Interviewer: A glutamate on a target loop, ringed by binder side chains, marks this site on a bacterial CoA-binding domain-containing protein. The binder is a 93-residue miniprotein.

Target: MEPDETCEVPSIWFSDEEARRVMGRYTTVAVVGLSSHPEKPSHFVPKYLQERGYTIIPVNPAAKGPLLGRPVYAALRDVSEKIDIVEIFRPSADAPSIVEDAIAVGAKVVWMQEGIVNNAAARRAEAAGLTVIMNKCMMKVHRAQPGAK

Starting binder: PSPFYAYRYYSDDEYDALSARFDRIRARLERRGRLRGVETVEELLALLEAEGGEEAEVARYLRRLWEEYGLDGMTVEEAFRLASFLYQRYNAQ

This is the structural model for those sequences.
């Protein structure tokens, strides 16, 4: 599969400071696309967050056991725990269906990681009352402030 | 646009298939006898840089990731796997 070819520019923009305030408000992050490979950002970013006190809920239909010491759900809608942030590590084209799931499970934030932009999905989430962040890395945003959580 | 950008959201199955099929950098270095004594990621990166060409390009991208994300815990094997994937993606473009 080719890299994300949408070429979209985010129509909703947060400064790093605003994004950090969002991160500071919440504790539970469901990570859609969390990888078993430690060298991939879809693994080491959630690991960083877990080390900083976030509760990580892995969501990956292909996973064959615990990730980051946590049970893995095949689908976001299967998660029985409360979810604050849905972090997306999937191609931009997958964002709309993930946003529908995020709305259905009562998430507060949809966070599309670095290089992931889908403005239609963002508008849908925002209309449903969710905060939307696109094209930002949660780890980079968290690291940029001394004394971060 | 960088061919390395997309690995972030490839599924594990896609990543595994490409990585396992084409460990070209390892095979090249083995044929040349250059892998003896490589025990750390920094040693691997230095070796790849010394090879020049496409190997050096892969090493530069890996260094950027290391600096950007602080990948101190990456093993040599994980570094080889990622390098092989990136090299294959680079050459498929």
């Amino acid at each position: 599969m080719e890299p994300d070819e949408t070429c979209e520019v985010p129509s909703i923009w947060f400064s790093d400071e605003e994004a950090r305030r969002v991160m500071g408000r919440y504790t539970t992050v469901a990570v859609v696309g969390l990888s078993s490979h430690p060298e991939k950002p879809s693994h080491f970013v959630p690991k960083y967050l877990q080390e900083r006190g976030y509760t990580i809920i892995p969501v990956n239909p292909a996973a064959k056991g615990p990730l980051l010491g946590r049970p893995v759900y095949a689908a976001l809608r299967d998660v029985s725990e409360k979810i604050d942030i849905v972090e997306i590590f999937r191609p931009s084209a997958d964002a709309p269906s993930i946003v529908e799931d995020a709305i259905a499970v009562g998430a507060k934030v949809v966070w599309m990681q670095e290089g992931i932009v889908n403005n239609a999905a963002a508008r849908r989430a925002e209309a449903a009352g969710l905060t939307v962040i696109m094209n930002k890395c949660m780890m980079k945003v968290h690291r940029a402030q001394p004394g971060a959580k | 646009p960088s061919p390395f950008y997309a690995y972030r959201y490839y599924s594990d199955d896609e990543y595994d298939a490409l990585s396992a099929r084409f460990d070209r950098i390892r095979a090249r270095l083995e044929r040349r006898g250059r892998l003896r004594g490589v025990e750390t990621v920094e040693e691997l990166l230095a070796l790849l840089e010394a090879e020049g060409g496409e190997e050096a390009e892969v090493a530069r991208y890996l260094r950027r990731l290391w600096e950007e994300y602080g990948l101190d815990g990456m093993t040599v094997e994980e570094a080889f796997r990622l390098a092989s994937f990136l090299y294959q993606r680079y050459n498929a473009q």

How do they meet?

Designer: That glutamate is Glu39. Binder helices 2 and 6 meet its loop, helix 1 reaches toward the target's Pro41 and Ile116, and helix 5 lies against the target's Phe44 and Lys140. All these complexes are models, and the binding outcomes are predicted from them rather than measured.

Interviewer: The binder's Glu68, in helix 5, forms a salt bridge with the target's Lys140, and Glu78, in helix 6, rests on the target's Pro38 and Glu39. How would you describe the impact of p.Glu68Leu with p.Glu78Asn?

Designer: Negative, the prediction says, so the start remains the running best. No reliable pose emerges. Both glutamates sit near target acids, but their contacts may outweigh that repulsion.

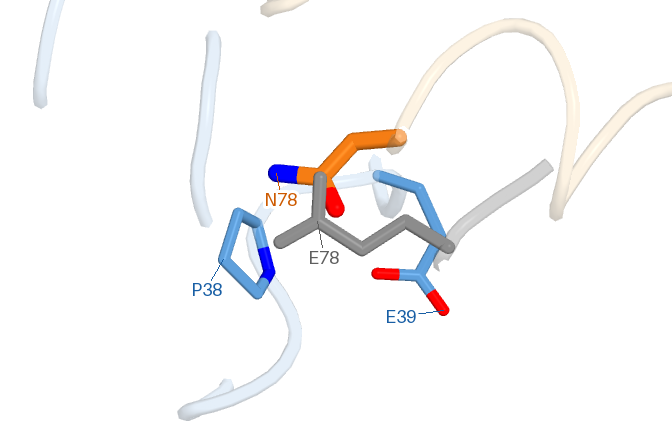
The p.Glu78Asn swap beside target Pro38 and Glu39, with the old side chain gray, the new one orange and target residues blue. These views use one predicted model apiece and draw its polar contacts as dashes; the text follows the consensus of the predictions, so the two can differ.

Interviewer: Leu71, in a binder loop, leans on the target's Phe44. Does p.Leu71Pro confer improved recognition?

Designer: Yes, predicted recognition improves, and this becomes the running best. Proline makes no lasting contact, and binder Met74 leaves the target's Glu39. However, binder Asp72 gains the target's Tyr48 and a salt bridge to its Arg143, which also hydrogen-bonds to the backbone of binder Glu68. Proline's restricted backbone may position these neighbors better.

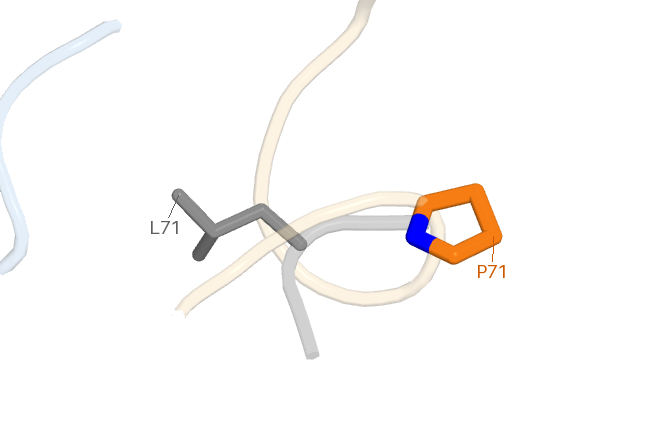
The p.Leu71Pro swap, with the old binder laid onto the new pose.

Interviewer: Binder Ser2, in the opening loop, has no regular partner, while Glu78 touches the target's Pro38 and Glu39. Does p.Ser2Lys with p.Glu78Trp weaken or strengthen binding?

Designer: It greatly weakens predicted binding and leaves the pose uncertain. Tryptophan may be too bulky beside that target loop, though the lysine could contribute.

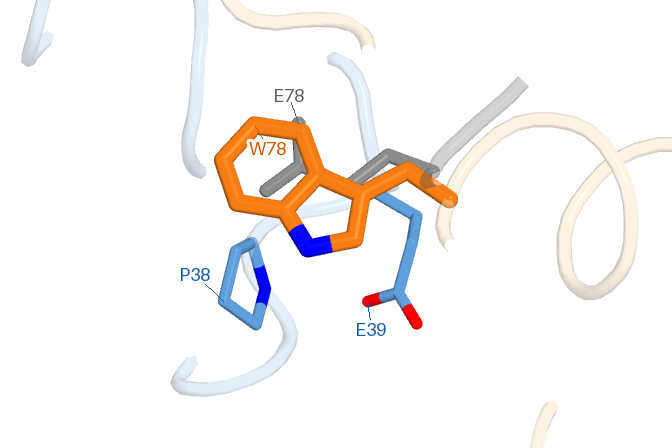
The p.Glu78Trp swap beside target Pro38 and Glu39.

Interviewer: Tyr69, in binder helix 5, nestles among the target's Pro41, Phe44, Met139 and Lys140 and hydrogen-bonds to its Glu114. What is the impact of p.Tyr69Ala?

Designer: Strongly negative in the prediction, with no convincing complex. This swap stands alone, so the ring probably fills a largely nonpolar hollow that a methyl group cannot.

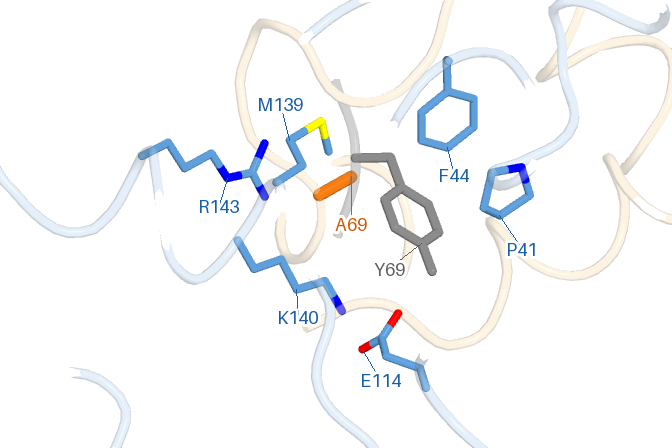
The p.Tyr69Ala variant laid onto the earlier pose, among target Pro41, Phe44, Glu114, Met139 and Lys140.

Interviewer: In the binder, Ala6 of helix 1 and Arg81 of helix 6 lack steady partners, while Leu82 touches the target's Glu39. Do p.Ala6Thr, p.Arg81Lys and p.Leu82Ala together improve recognition?

Designer: Yes, modeled recognition improves, and all three enter the running best. Thr6 meets the target's Glu2, while Lys81, Ala82 and, once again, Met74 touch the target's Glu39. A smaller residue at 82 might let that acid settle near the lysine, but no swap can be credited separately.

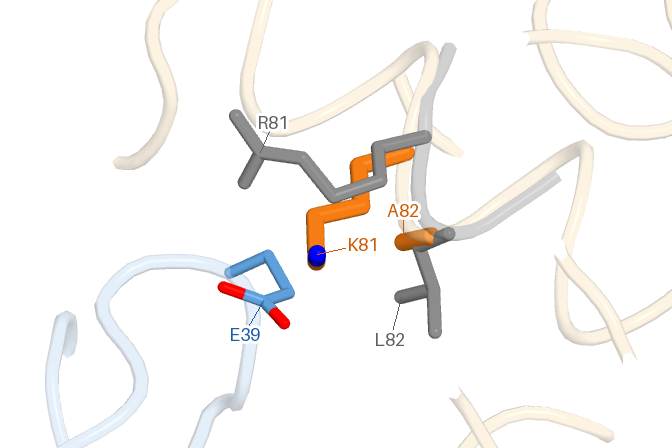
The p.Arg81Lys and p.Leu82Ala swaps around target Glu39.

Interviewer: Arg8, in binder helix 1, forms a salt bridge with the target's Glu114 and hydrogen-bonds to its backbone. Does p.Arg8Lys weaken or strengthen binding?

Designer: Neither; predicted binding is about steady, and the running best keeps arginine. Lysine retains the hydrogen bond and lies against the target's Pro41, Phe89 and Glu114. That added packing may offset the loss of the salt bridge.

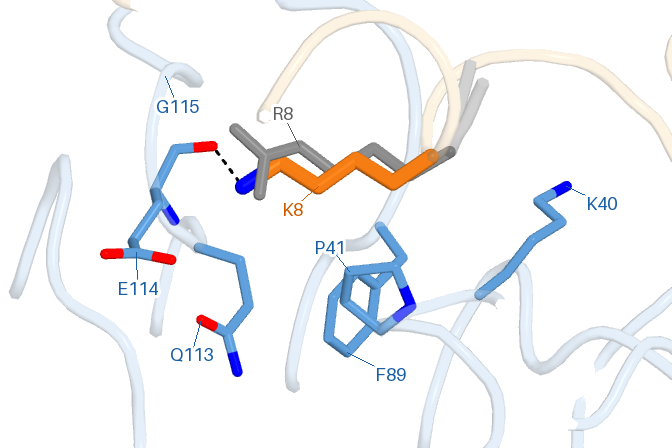
The p.Arg8Lys swap near target Pro41, Phe89 and Glu114.

Interviewer: Glu55, in binder helix 5, has no consistent contact with the target. How would you describe the impact of p.Glu55Ala?

Designer: Strongly negative, as computed, and the binder cannot be placed reliably. The interface contacts don't explain this result.

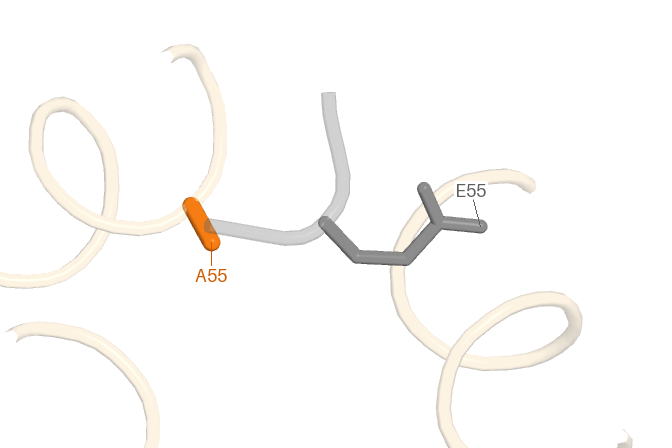
The p.Glu55Ala swap, with no target residue near enough to draw.

Interviewer: Asp12, in binder helix 2, hydrogen-bonds to the target's Ser35 and Ser36 and touches its His37. Met74, in a binder loop, contacts the target's Glu39 and Phe44. Does p.Asp12Gly with p.Met74Gln improve recognition?

Designer: No, predicted recognition worsens sharply, with no dependable pose. Glycine removes the carboxylate that accepts those hydrogen bonds and may loosen the helix. Polar glutamine could also suit the target's Phe44 poorly.

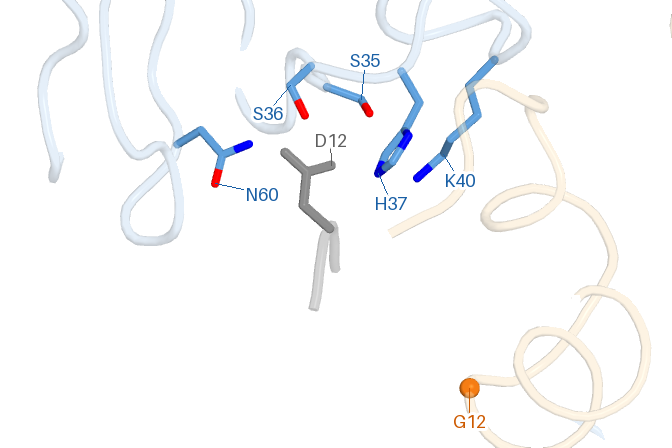
The p.Asp12Gly swap laid onto the earlier pose, near target Ser35, Ser36, His37 and Lys40.

Interviewer: Tyr5, in binder helix 1, just grazes the target's Glu114, and the binder's loop residue Asp72 rests on the target's Tyr48. Does p.Tyr5Thr with p.Asp72Asn weaken or strengthen binding?

Designer: It weakens modeled binding. Thr5 holds no contact, while Asn72 still meets the target's Tyr48. The cost could be the missing ring or the loss of negative charge near the target's Arg52 and Arg143.

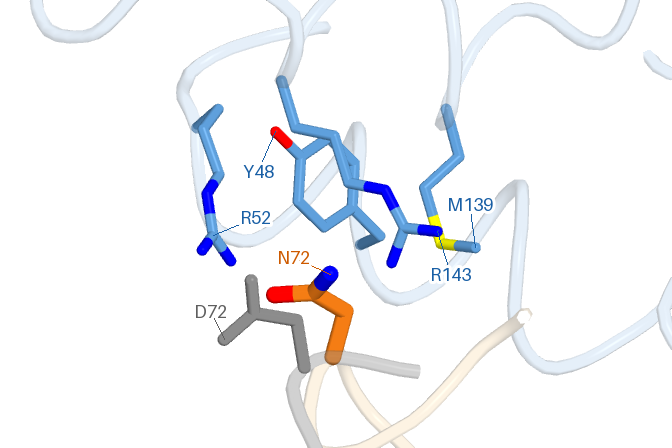
The p.Asp72Asn swap near target Tyr48, Arg52 and Arg143.

Interviewer: Binder Tyr69 now contacts the target's Phe44, Glu114, Met139 and Lys140, with a backbone hydrogen bond to target Arg143. Binder Met74 spans the target's Glu39 and Phe44. What impact does p.Tyr69Gly with p.Met74Leu have?

Designer: A heavily negative one, by prediction. Gly69 keeps only the backbone bond, and Leu74 lies on the target's Pro38 and Glu39. Binder Pro71 reaches the target's Phe44, but binder Glu68, Asp72 and Lys81 each lose a contact. Given the alanine result, the missing ring is the likelier cause.

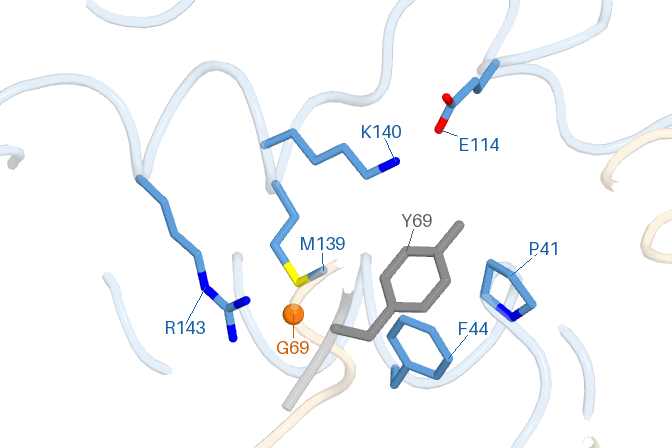
The p.Tyr69Gly swap among target Phe44, Glu114, Met139, Lys140 and Arg143.

Interviewer: Pro71, in the binder loop, has no regular target partner. Does going back with p.Pro71Leu improve recognition?

Designer: No, computed recognition is far worse. Leucine regains the target's Phe44, but the pose shifts, and binder Tyr9, Tyr10 and Asp12 lose contacts with the target's Ile116, Lys40 and Ser35, respectively. Both directions of this swap suggest that the loop's shape matters more than one hydrophobic contact.

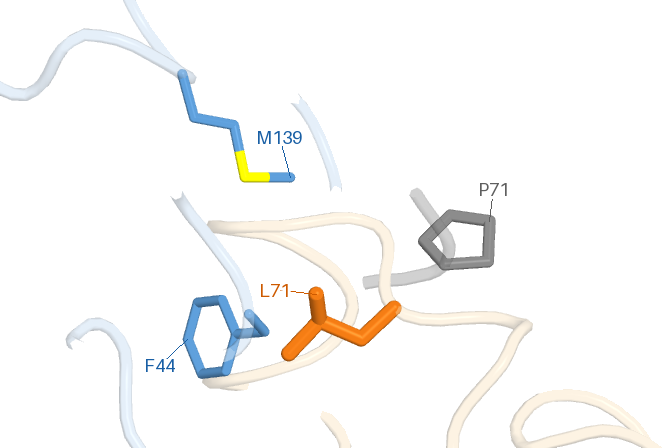
The p.Pro71Leu swap beside target Phe44 and Met139.

Interviewer: Binder Tyr69 sits by the target's Phe44, binder Asp72 on its Tyr48, and binder Glu78 on its Pro38 and Glu39. Do p.Tyr69Gln, p.Asp72Trp and p.Glu78Ile together weaken or strengthen binding?

Designer: They are expected to weaken it severely, and no clear pose forms. Glutamine can hydrogen-bond but probably cannot replace a broad aromatic face. Exchanging two acids for hydrophobic groups may add to the loss.

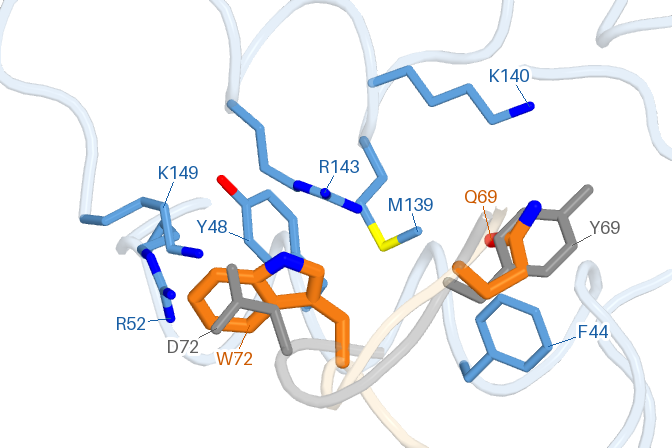
The p.Tyr69Gln and p.Asp72Trp swaps near target Phe44, Tyr48, Lys140 and Arg143.

Interviewer: Tyr15, in binder helix 2, lies along the target's His37, Glu39 and Lys40, hydrogen-bonding to that glutamate. How would you describe the impact of p.Tyr15Lys?

Designer: Very negative in the model, with the placement unresolved. Lysine might seem a good partner for an acid, but it gives up the ring's packing and could be repelled by the target's Lys40.

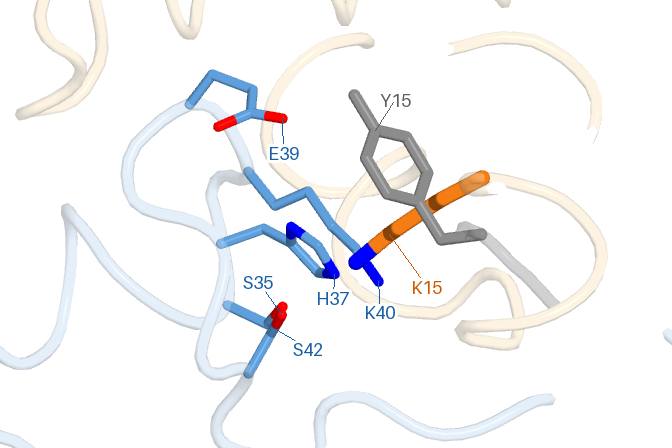
The p.Tyr15Lys variant laid onto the earlier pose, beside target His37, Glu39 and Lys40.

Interviewer: Asp13, in binder helix 2, only brushes the target's Lys64, whereas binder Tyr69 fits against the target's Phe44, Met139 and Lys140. Does p.Asp13Tyr with p.Tyr69Asp improve recognition?

Designer: No, predicted recognition falls steeply, and there is no trustworthy pose. I suspect position 69, where aspartate would put a short, charged group on nonpolar surface near the target's acidic Glu114, though the other swap may contribute.

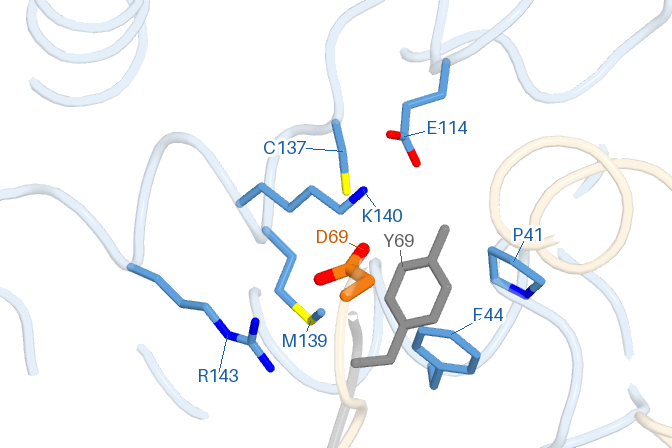
The p.Tyr69Asp swap laid onto the earlier pose, among target Phe44, Glu114, Met139 and Lys140.

Interviewer: Binder Thr6 touches the target's Glu2, and binder Tyr69 occupies that same hollow. Does p.Thr6Ala with p.Tyr69Pro weaken or strengthen binding?

Designer: It greatly weakens computed binding. Neither new residue keeps a contact, and the binder moves. Its Glu68 loses the salt bridge to target Lys140, its Pro1 meets target Cys7 and Gly115, and its Tyr61 meets target Pro3. Besides removing the ring, proline may distort helix 5.

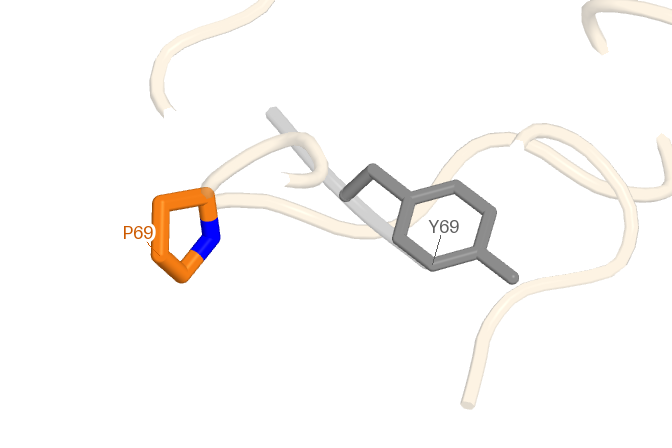
The p.Tyr69Pro swap, with the old binder laid onto the new pose.

Interviewer: Tyr9, in binder helix 1, presses against the target's Asp4, Arg90 and Ile116 and hydrogen-bonds to the backbone of its Gly115. What is the impact of p.Tyr9Lys?

Designer: Sharply negative, according to the prediction, with no settled complex. A flexible lysine probably cannot reproduce the ring's fit, and it would bring positive charge toward the target's Arg90.

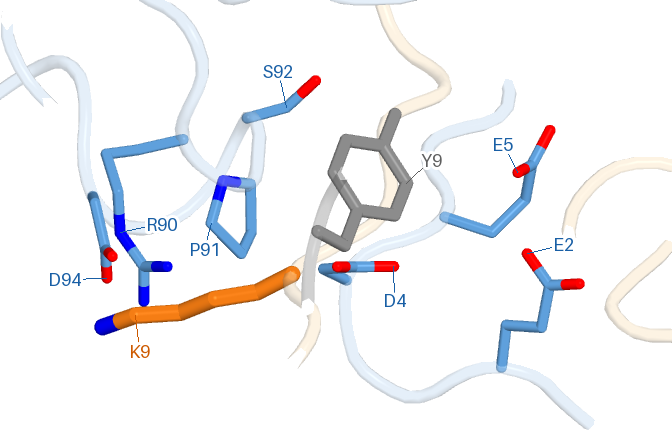
The p.Tyr9Lys variant laid onto the earlier pose, near target Asp4, Arg90 and Pro91.

Interviewer: In binder helix 1, Thr6 touches the target's Glu2, and Arg8 holds the target's Glu114 by a salt bridge and a hydrogen bond. Does p.Thr6Ala with p.Arg8Gln improve recognition?

Designer: Yes, predicted recognition improves greatly, making this the running best. Ala6 has no steady partner. Gln8 keeps the bond to the backbone of target Glu114, tucks against target Pro41 and Phe89, and bonds through its own backbone to target Ser42. Lysine reaches similar packing without a gain, so a neutral amide may suit this spot better, although the alanine's share cannot be separated.

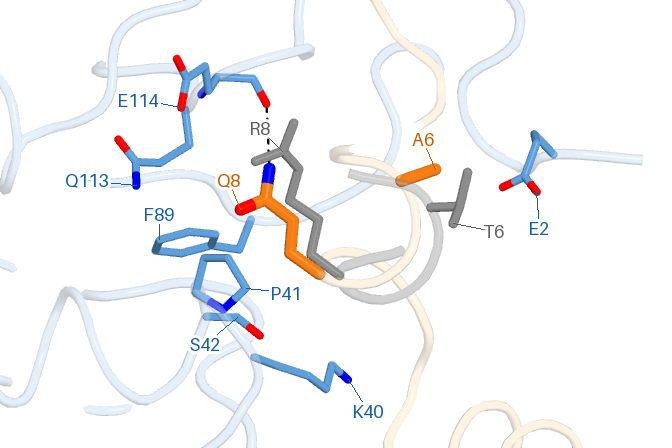
The p.Arg8Gln and p.Thr6Ala swaps near target Glu2, Pro41, Ser42, Phe89 and Glu114.

Interviewer: Which variant ranks best overall?

Designer: That one. It carries p.Arg8Gln, p.Leu71Pro, p.Arg81Lys and p.Leu82Ala, with position 6 back at alanine. Its modeled interface is confident, and its predicted binding is far better than the start's.

Final binder: PSPFYAYQYYSDDEYDALSARFDRIRARLERRGRLRGVETVEELLALLEAEGGEEAEVARYLRRLWEEYGPDGMTVEEAFKAASFLYQRYNAQ

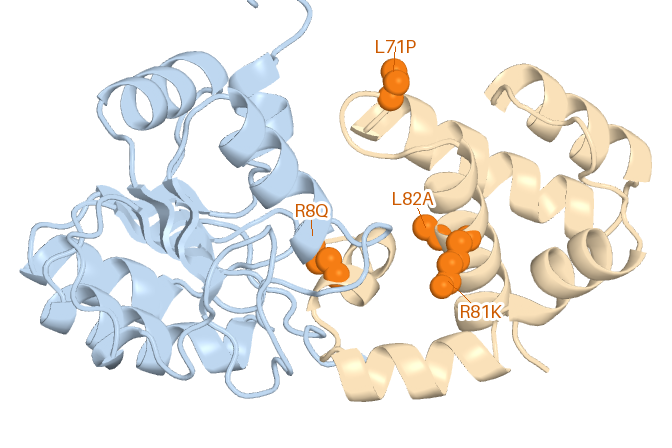
The final complex, with the target pale blue, the binder pale orange and side chains that differ from the start as orange spheres.

Interviewer: What does this target want from a binder?

Designer: The predictions favor tyrosines at binder positions 9, 15 and 69, each supported by a single swap. Their rings lie, respectively, against the target's Arg90 and Ile116, its loop from His37 to Lys40, and its Phe44 and Lys140. Proline is favored over leucine at binder position 71, apparently for loop shape.

On the less certain evidence of combined swaps, the binder does best with neutral Gln8 by target Phe89, Asp12 accepting hydrogen bonds from target Ser35 and Ser36, and Asp72 by target Tyr48. Its Met74, Glu78, Lys81 and small Ala82 surround the target's Glu39, with the lysine supplying a salt bridge.

The predictions argue against trading those three rings for small, charged or flexible polar residues, or for proline in helix 5. They also favor keeping binder Glu68 and Glu78 despite nearby target acids, and binder Glu55 despite its lack of a steady target contact.